A leucine set in a loop stood out from the otherwise largely polar, lysine-rich site on the target, a cysteine desulfurase from Carnobacterium. The binder was a nanobody that met this site with its CDR2 and CDR3 loops. All structures and binding outcomes described here were predicted by computation, and none was measured.

Target sequence: MAFEKEATLLGSKETFKVNPNAKKYTLRDNGFEETKKGNFQLMRTMDTNLLNKQGVKLKIVISDEVKELKISITTGNGLRPVNIYNGDAYKEIREKVAFTFTDLIERGVLEKI

Starting nanobody sequence: EVQLVESGGRLVRTGGSLRLSCAASGFTFSSLSMGWFRQAPGKEREVVAAITSGDGDAWHADFVKGRFTISRDNAKNTVYLQMNSLKPEDTAVYYCAANPFGDIKDDDDINTYWGQGTQVTVSS

Each design was made from, and compared with, the best design up to that point, termed the reference.

When the binder carried Asp109Ser, its predicted affinity fell sharply. In CDR3, Asp109 had formed a hydrogen bond to target Gln41 and a salt bridge with target Lys59, both on strands. The variant could not be placed reliably on the target, plausibly because a short, neutral serine could not replace the negative charge.

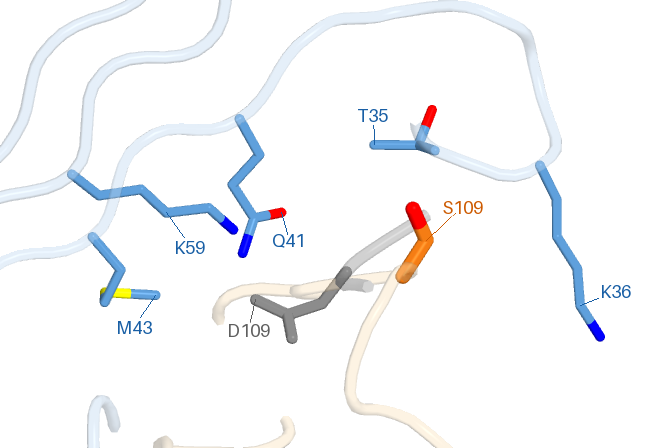
Asp109Ser is overlaid on the reference pose, with the old side chain in gray, the new one in orange, and target Thr35, Lys36, Gln41, Met43 and Lys59 in blue. These views use one predicted model apiece and draw its polar contacts as dashes; the text follows the consensus of the predictions, so the two can differ.

Edited by Phe101Ala + Asp106Gln, the binder was predicted to bind far less strongly. Binder Phe101 had made a backbone hydrogen bond to target Lys57, and binder Asp106 a salt bridge with target Lys59. No dependable binding mode emerged. Loss of the charge pair was a likely cause, although the two replacements were not separated.

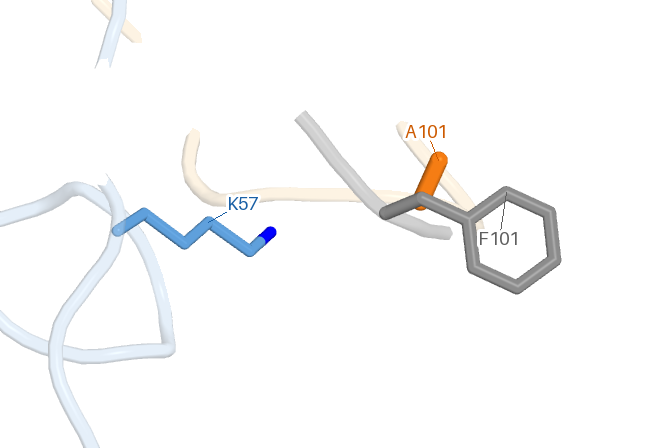
Phe101Ala is superimposed on the reference pose beside target Lys57.

For the Thr52Ala variant, the computed affinity improved. In CDR2, Thr52 had rested against target Asn77 and Leu79, whereas alanine touched only Asn77. The smaller side chain may have let CDR2 settle more comfortably against this target loop. This design became the reference.

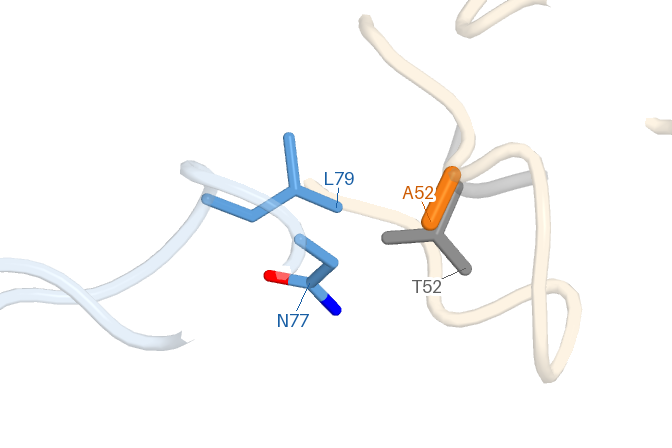
Thr52Ala is shown with target Asn77 and Leu79.

With Asp55Gly + Asp108Ala in the binder, predicted affinity dropped steeply. Binder Asp55 had only grazed target Asn77. Binder Asp108, by contrast, had hydrogen-bonded to target Thr35, Asn39 and the backbone of Lys37, while lying against Thr35 and Lys37. The variant's placement was uncertain. An alanine side chain accepts no hydrogen bonds, which made position 108 the likelier source of the loss, though it was not tested alone.

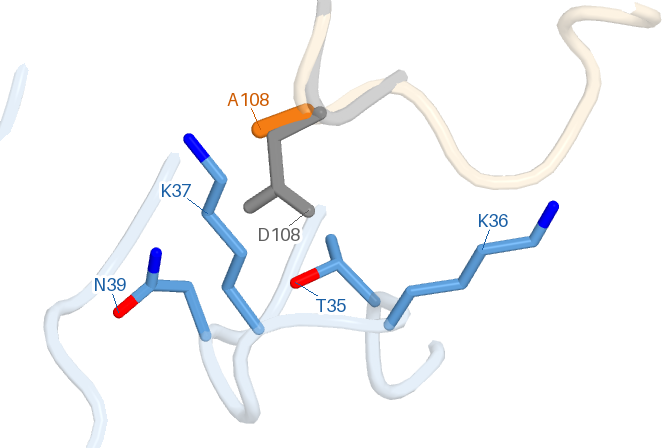
Asp108Ala is laid over the reference pose among target Thr35, Lys36, Lys37 and Asn39.

After the replacement Asp109Gly, the binder was expected to bind much more weakly. Glycine left no side chain to reach target Gln41 or Lys59, and no trustworthy complex was obtained. As with serine, the result suggested that CDR3 in this form depended on the aspartate.

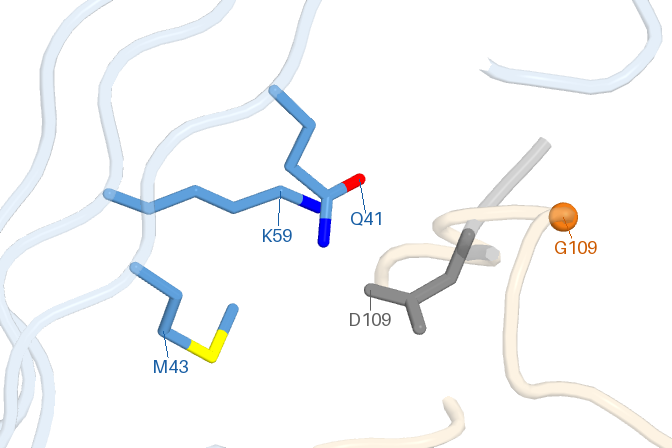
Asp109Gly is overlaid on the reference pose near target Gln41, Met43 and Lys59.

For Ala50Ile + Ala52Tyr, the modelled affinity declined. Binder Ala50 had brushed target Leu79, but isoleucine found no consistent partner, while the tyrosine reached Leu79 as well as Asn77. Binder Ile110 gained contact with target Gln41. However, binder Asp57 and Trp59 lost their packing against Leu79, and binder Ala58 its backbone hydrogen bond to target Arg80. The added bulk appeared to displace the rest of CDR2.

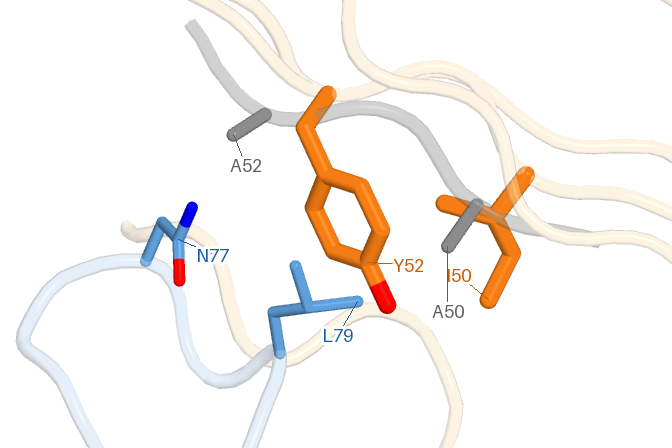
Ala50Ile + Ala52Tyr is shown with target Asn77 and Leu79.

When the binder carried Ile110Leu, its predicted affinity fell by a wide margin. The isoleucine had lain against target Glu33 and Thr35, and leucine retained only Glu33. Isoleucine branches closer to the backbone and may have fitted this strand better, although the small change in contacts hardly accounted for so large an effect.

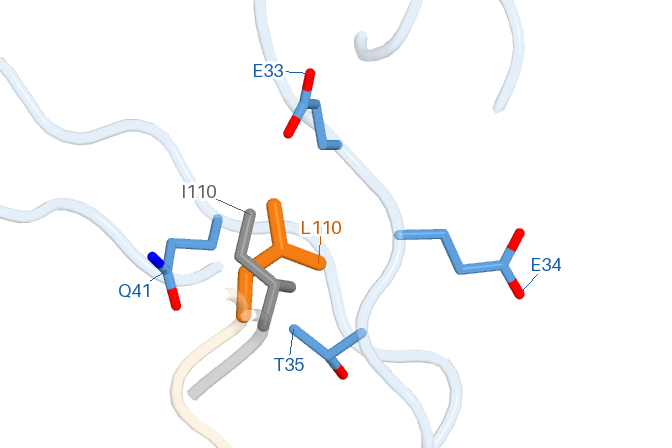
Ile110Leu appears with target Glu33, Glu34, Thr35 and Gln41.

Edited by Asp57Asn + Ile110Leu, the binder was computed to bind far less strongly. In the reference, binder Asp57 hydrogen-bonded to target Asn77, lay against Leu79 and formed a salt bridge with Arg80, a pairing unavailable to neutral asparagine. The variant had no well-defined position on the target. Because Ile110Leu had been very costly alone, the share due to Asp57Asn remained unknown.

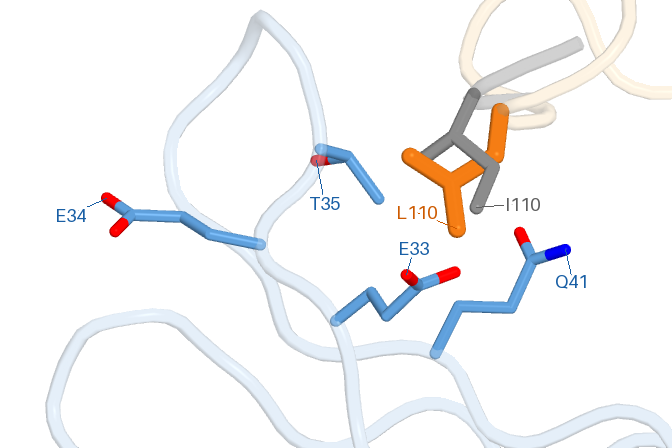
Ile110Leu is drawn beside target Glu33, Glu34, Thr35 and Gln41.

For the Ala58Ser + Lys105Leu variant, predicted affinity improved. Binder Ser58 preserved the backbone hydrogen bond to target Arg80. Binder Leu105 gave up the lysine's hydrogen bond to the backbone of target Leu79 but still packed against that residue. Elsewhere, binder Gly102 gained a backbone hydrogen bond to target Lys57, and binder Ile110 reached target Gln41, suggesting a better-seated CDR3. Neither replacement could be credited alone, and both were carried forward.

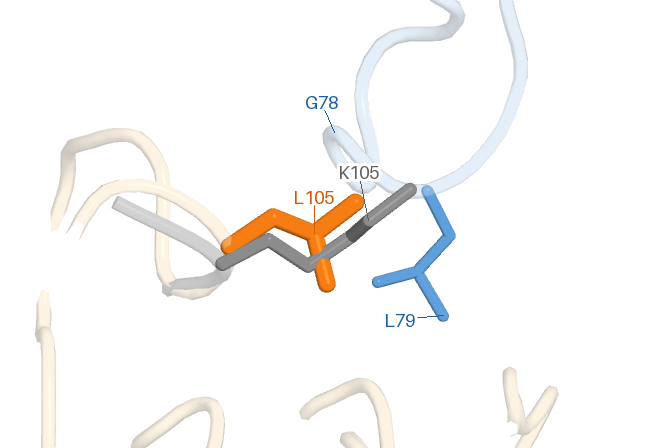
Lys105Leu is shown with target Gly78 and Leu79.

With Phe101Asp + Asp109Gly in the binder, the modelled affinity rose. Binder Asp101 kept the backbone hydrogen bond to target Lys57, while binder Gly109 lost the salt bridge with target Lys59 and scarcely met Gln41. Binder Asp103 gained packing against target Met43, and binder Gly102 lost its bond to Lys57.

Asp109Gly alone had been strongly unfavorable, so its effect depended on context. The new aspartate may have compensated by preserving the negative charge of CDR3 near the target lysines, but Ser58 and Leu105 had also entered the binder since that design. This variant became the reference.

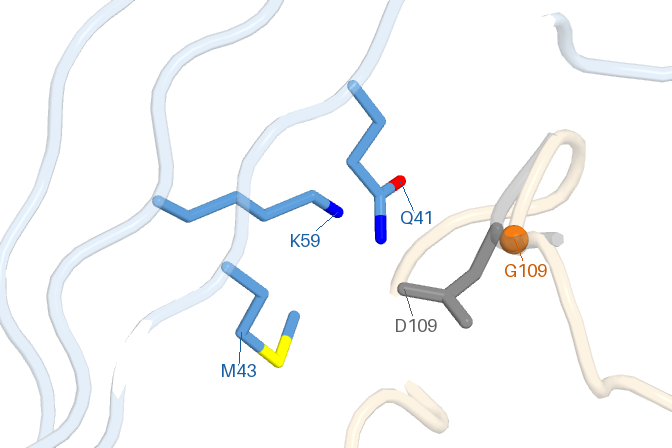
Asp109Gly is shown with target Gln41, Met43 and Lys59.

After Ser33Asn + Ala52Ser, the binder was predicted to bind less strongly. In CDR1, Ser33 had made marginal contact with target Asn77, and asparagine made no lasting contact. Binder Ser52 lay against Asn77 as alanine had. These small differences did not explain the decline.

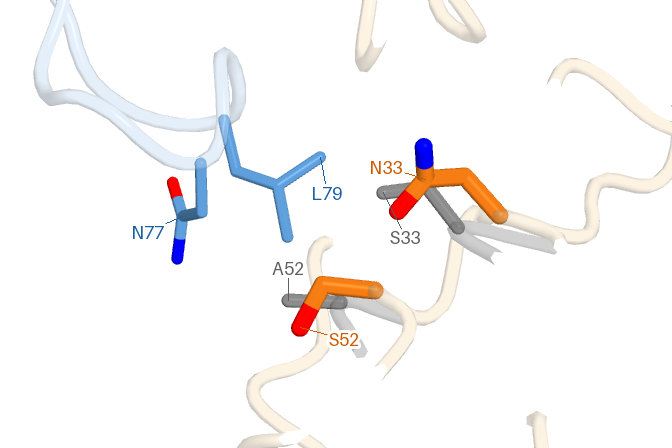
Ser33Asn + Ala52Ser appears beside target Asn77 and Leu79.

For the Ala52Ile variant, computed affinity declined. Isoleucine touched target Leu79 in addition to Asn77, and binder Thr112 gained a backbone hydrogen bond to target Lys36, yet the added contacts brought no net benefit. Threonine, tyrosine and isoleucine at position 52 had all reached Leu79 in designs that fared worse than their alanine counterparts, consistent with limited room there.

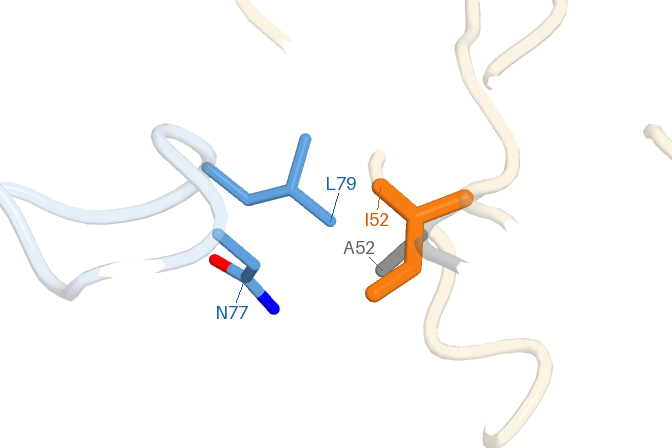
Ala52Ile is drawn with target Asn77 and Leu79.

When the binder carried Leu32Tyr + Ser58Thr, its predicted affinity held roughly steady. Neither side chain at binder position 32 engaged the target consistently, and binder Thr58 retained the hydrogen bond to target Arg80. That bond came from the backbone, which probably explained the tolerance. The reference was unchanged.

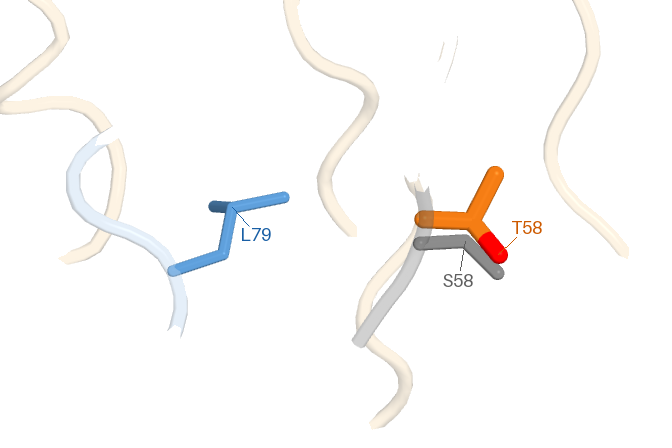
Ser58Thr is shown near target Leu79.

Edited by Leu105Lys, the binder was expected to bind about as strongly. Lysine restored the hydrogen bond to the backbone of target Leu79 and, like leucine, packed against that residue. The hydrocarbon portion common to both side chains therefore seemed sufficient. This hinted that Ala58Ser had contributed to the earlier joint gain, although the background had since changed. The reference kept Leu105.

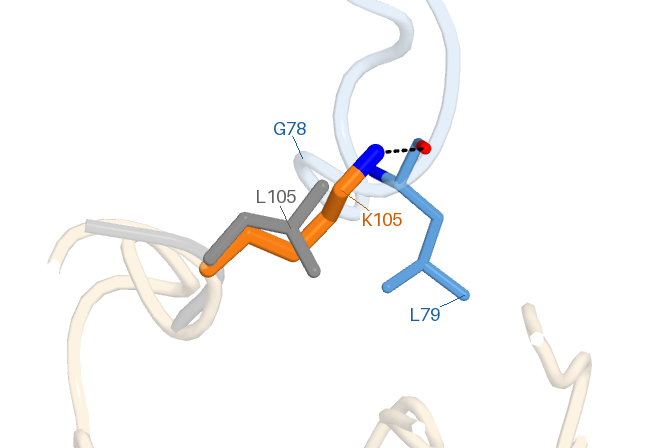
Leu105Lys appears with target Gly78 and Leu79.

For Gly102Ser + Ile110Phe, the modelled affinity declined. Binder Gly102 had only skimmed target Lys57, Asn77 and Gly78, whereas serine made a backbone hydrogen bond to Lys57 and rested against Asn77. Binder Phe110 stayed against target Glu33 and formed a backbone hydrogen bond to Gln41, but lost the isoleucine's packing with Thr35 and Gln41. Binder Asp103 also gained a hydrogen bond to Gln41. A poorer fit at position 110 may have outweighed the new bonds, though the serine could not be ruled out.

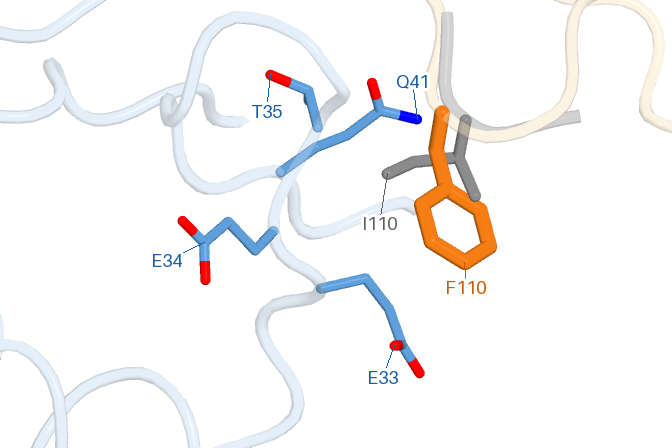
Ile110Phe is shown with target Glu33, Glu34, Thr35 and Gln41.

With Asp57Gly + Asp107Ser in the binder, predicted affinity fell sharply. Binder Gly57 lost the salt bridge with target Arg80 and the hydrogen bond to Asn77, keeping only faint contact with Asn77 and Leu79. Binder Ser107 merely grazed target Lys37, with which the aspartate had formed a salt bridge. Removing a charge pair from each loop probably caused the loss, in unknown proportions.

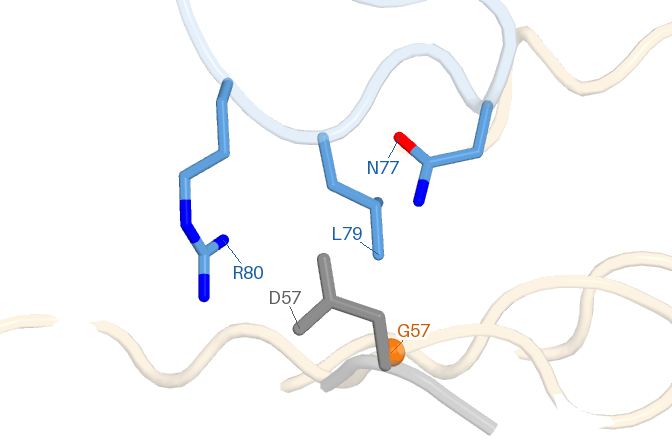
Asp57Gly is drawn with target Asn77, Leu79 and Arg80.

The best design overall carried Thr52Ala + Ala58Ser + Phe101Asp + Lys105Leu + Asp109Gly. It was predicted to bind far more strongly than the starting nanobody, and its interface was modelled with confidence.

Final nanobody sequence: EVQLVESGGRLVRTGGSLRLSCAASGFTFSSLSMGWFRQAPGKEREVVAAIASGDGDSWHADFVKGRFTISRDNAKNTVYLQMNSLKPEDTAVYYCAANPDGDILDDDGINTYWGQGTQVTVSS

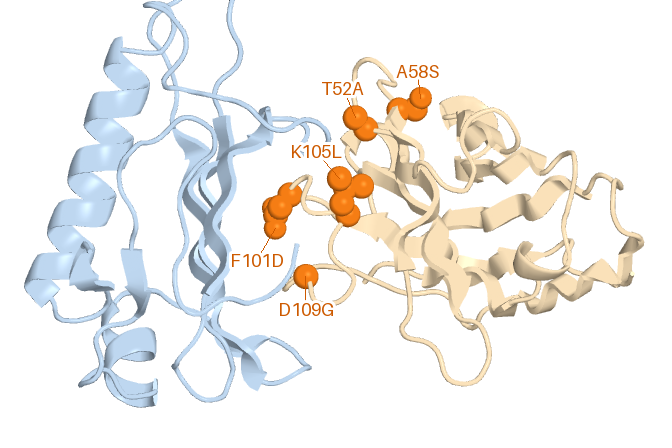
The whole final complex is shown with the target in pale blue, the binder in pale orange, and side chains that differ from the start as orange spheres.

Taken together, the predictions favored an acidic CDR3 facing the target's lysines. Binder Asp103 and Asp106 paired with target Lys59, binder Asp107 paired with target Lys37, and binder Asp108 hydrogen-bonded to target Thr35, Asn39 and the Lys37 backbone. Every favored design also had an aspartate at binder position 101 or 109. Isoleucine was preferred at binder position 110, against target Glu33, Thr35 and Gln41.

Around target Leu79, the predictions favored a small alanine at binder position 52, with Trp59 and either leucine or lysine at 105 covering the target leucine. Target Arg80 was held by binder Asp57 and by the backbone of a serine or threonine at 58. The predictions argued against bulk at binder position 52, reshaping the side chain at 110, and removing interface aspartates without a compensating change.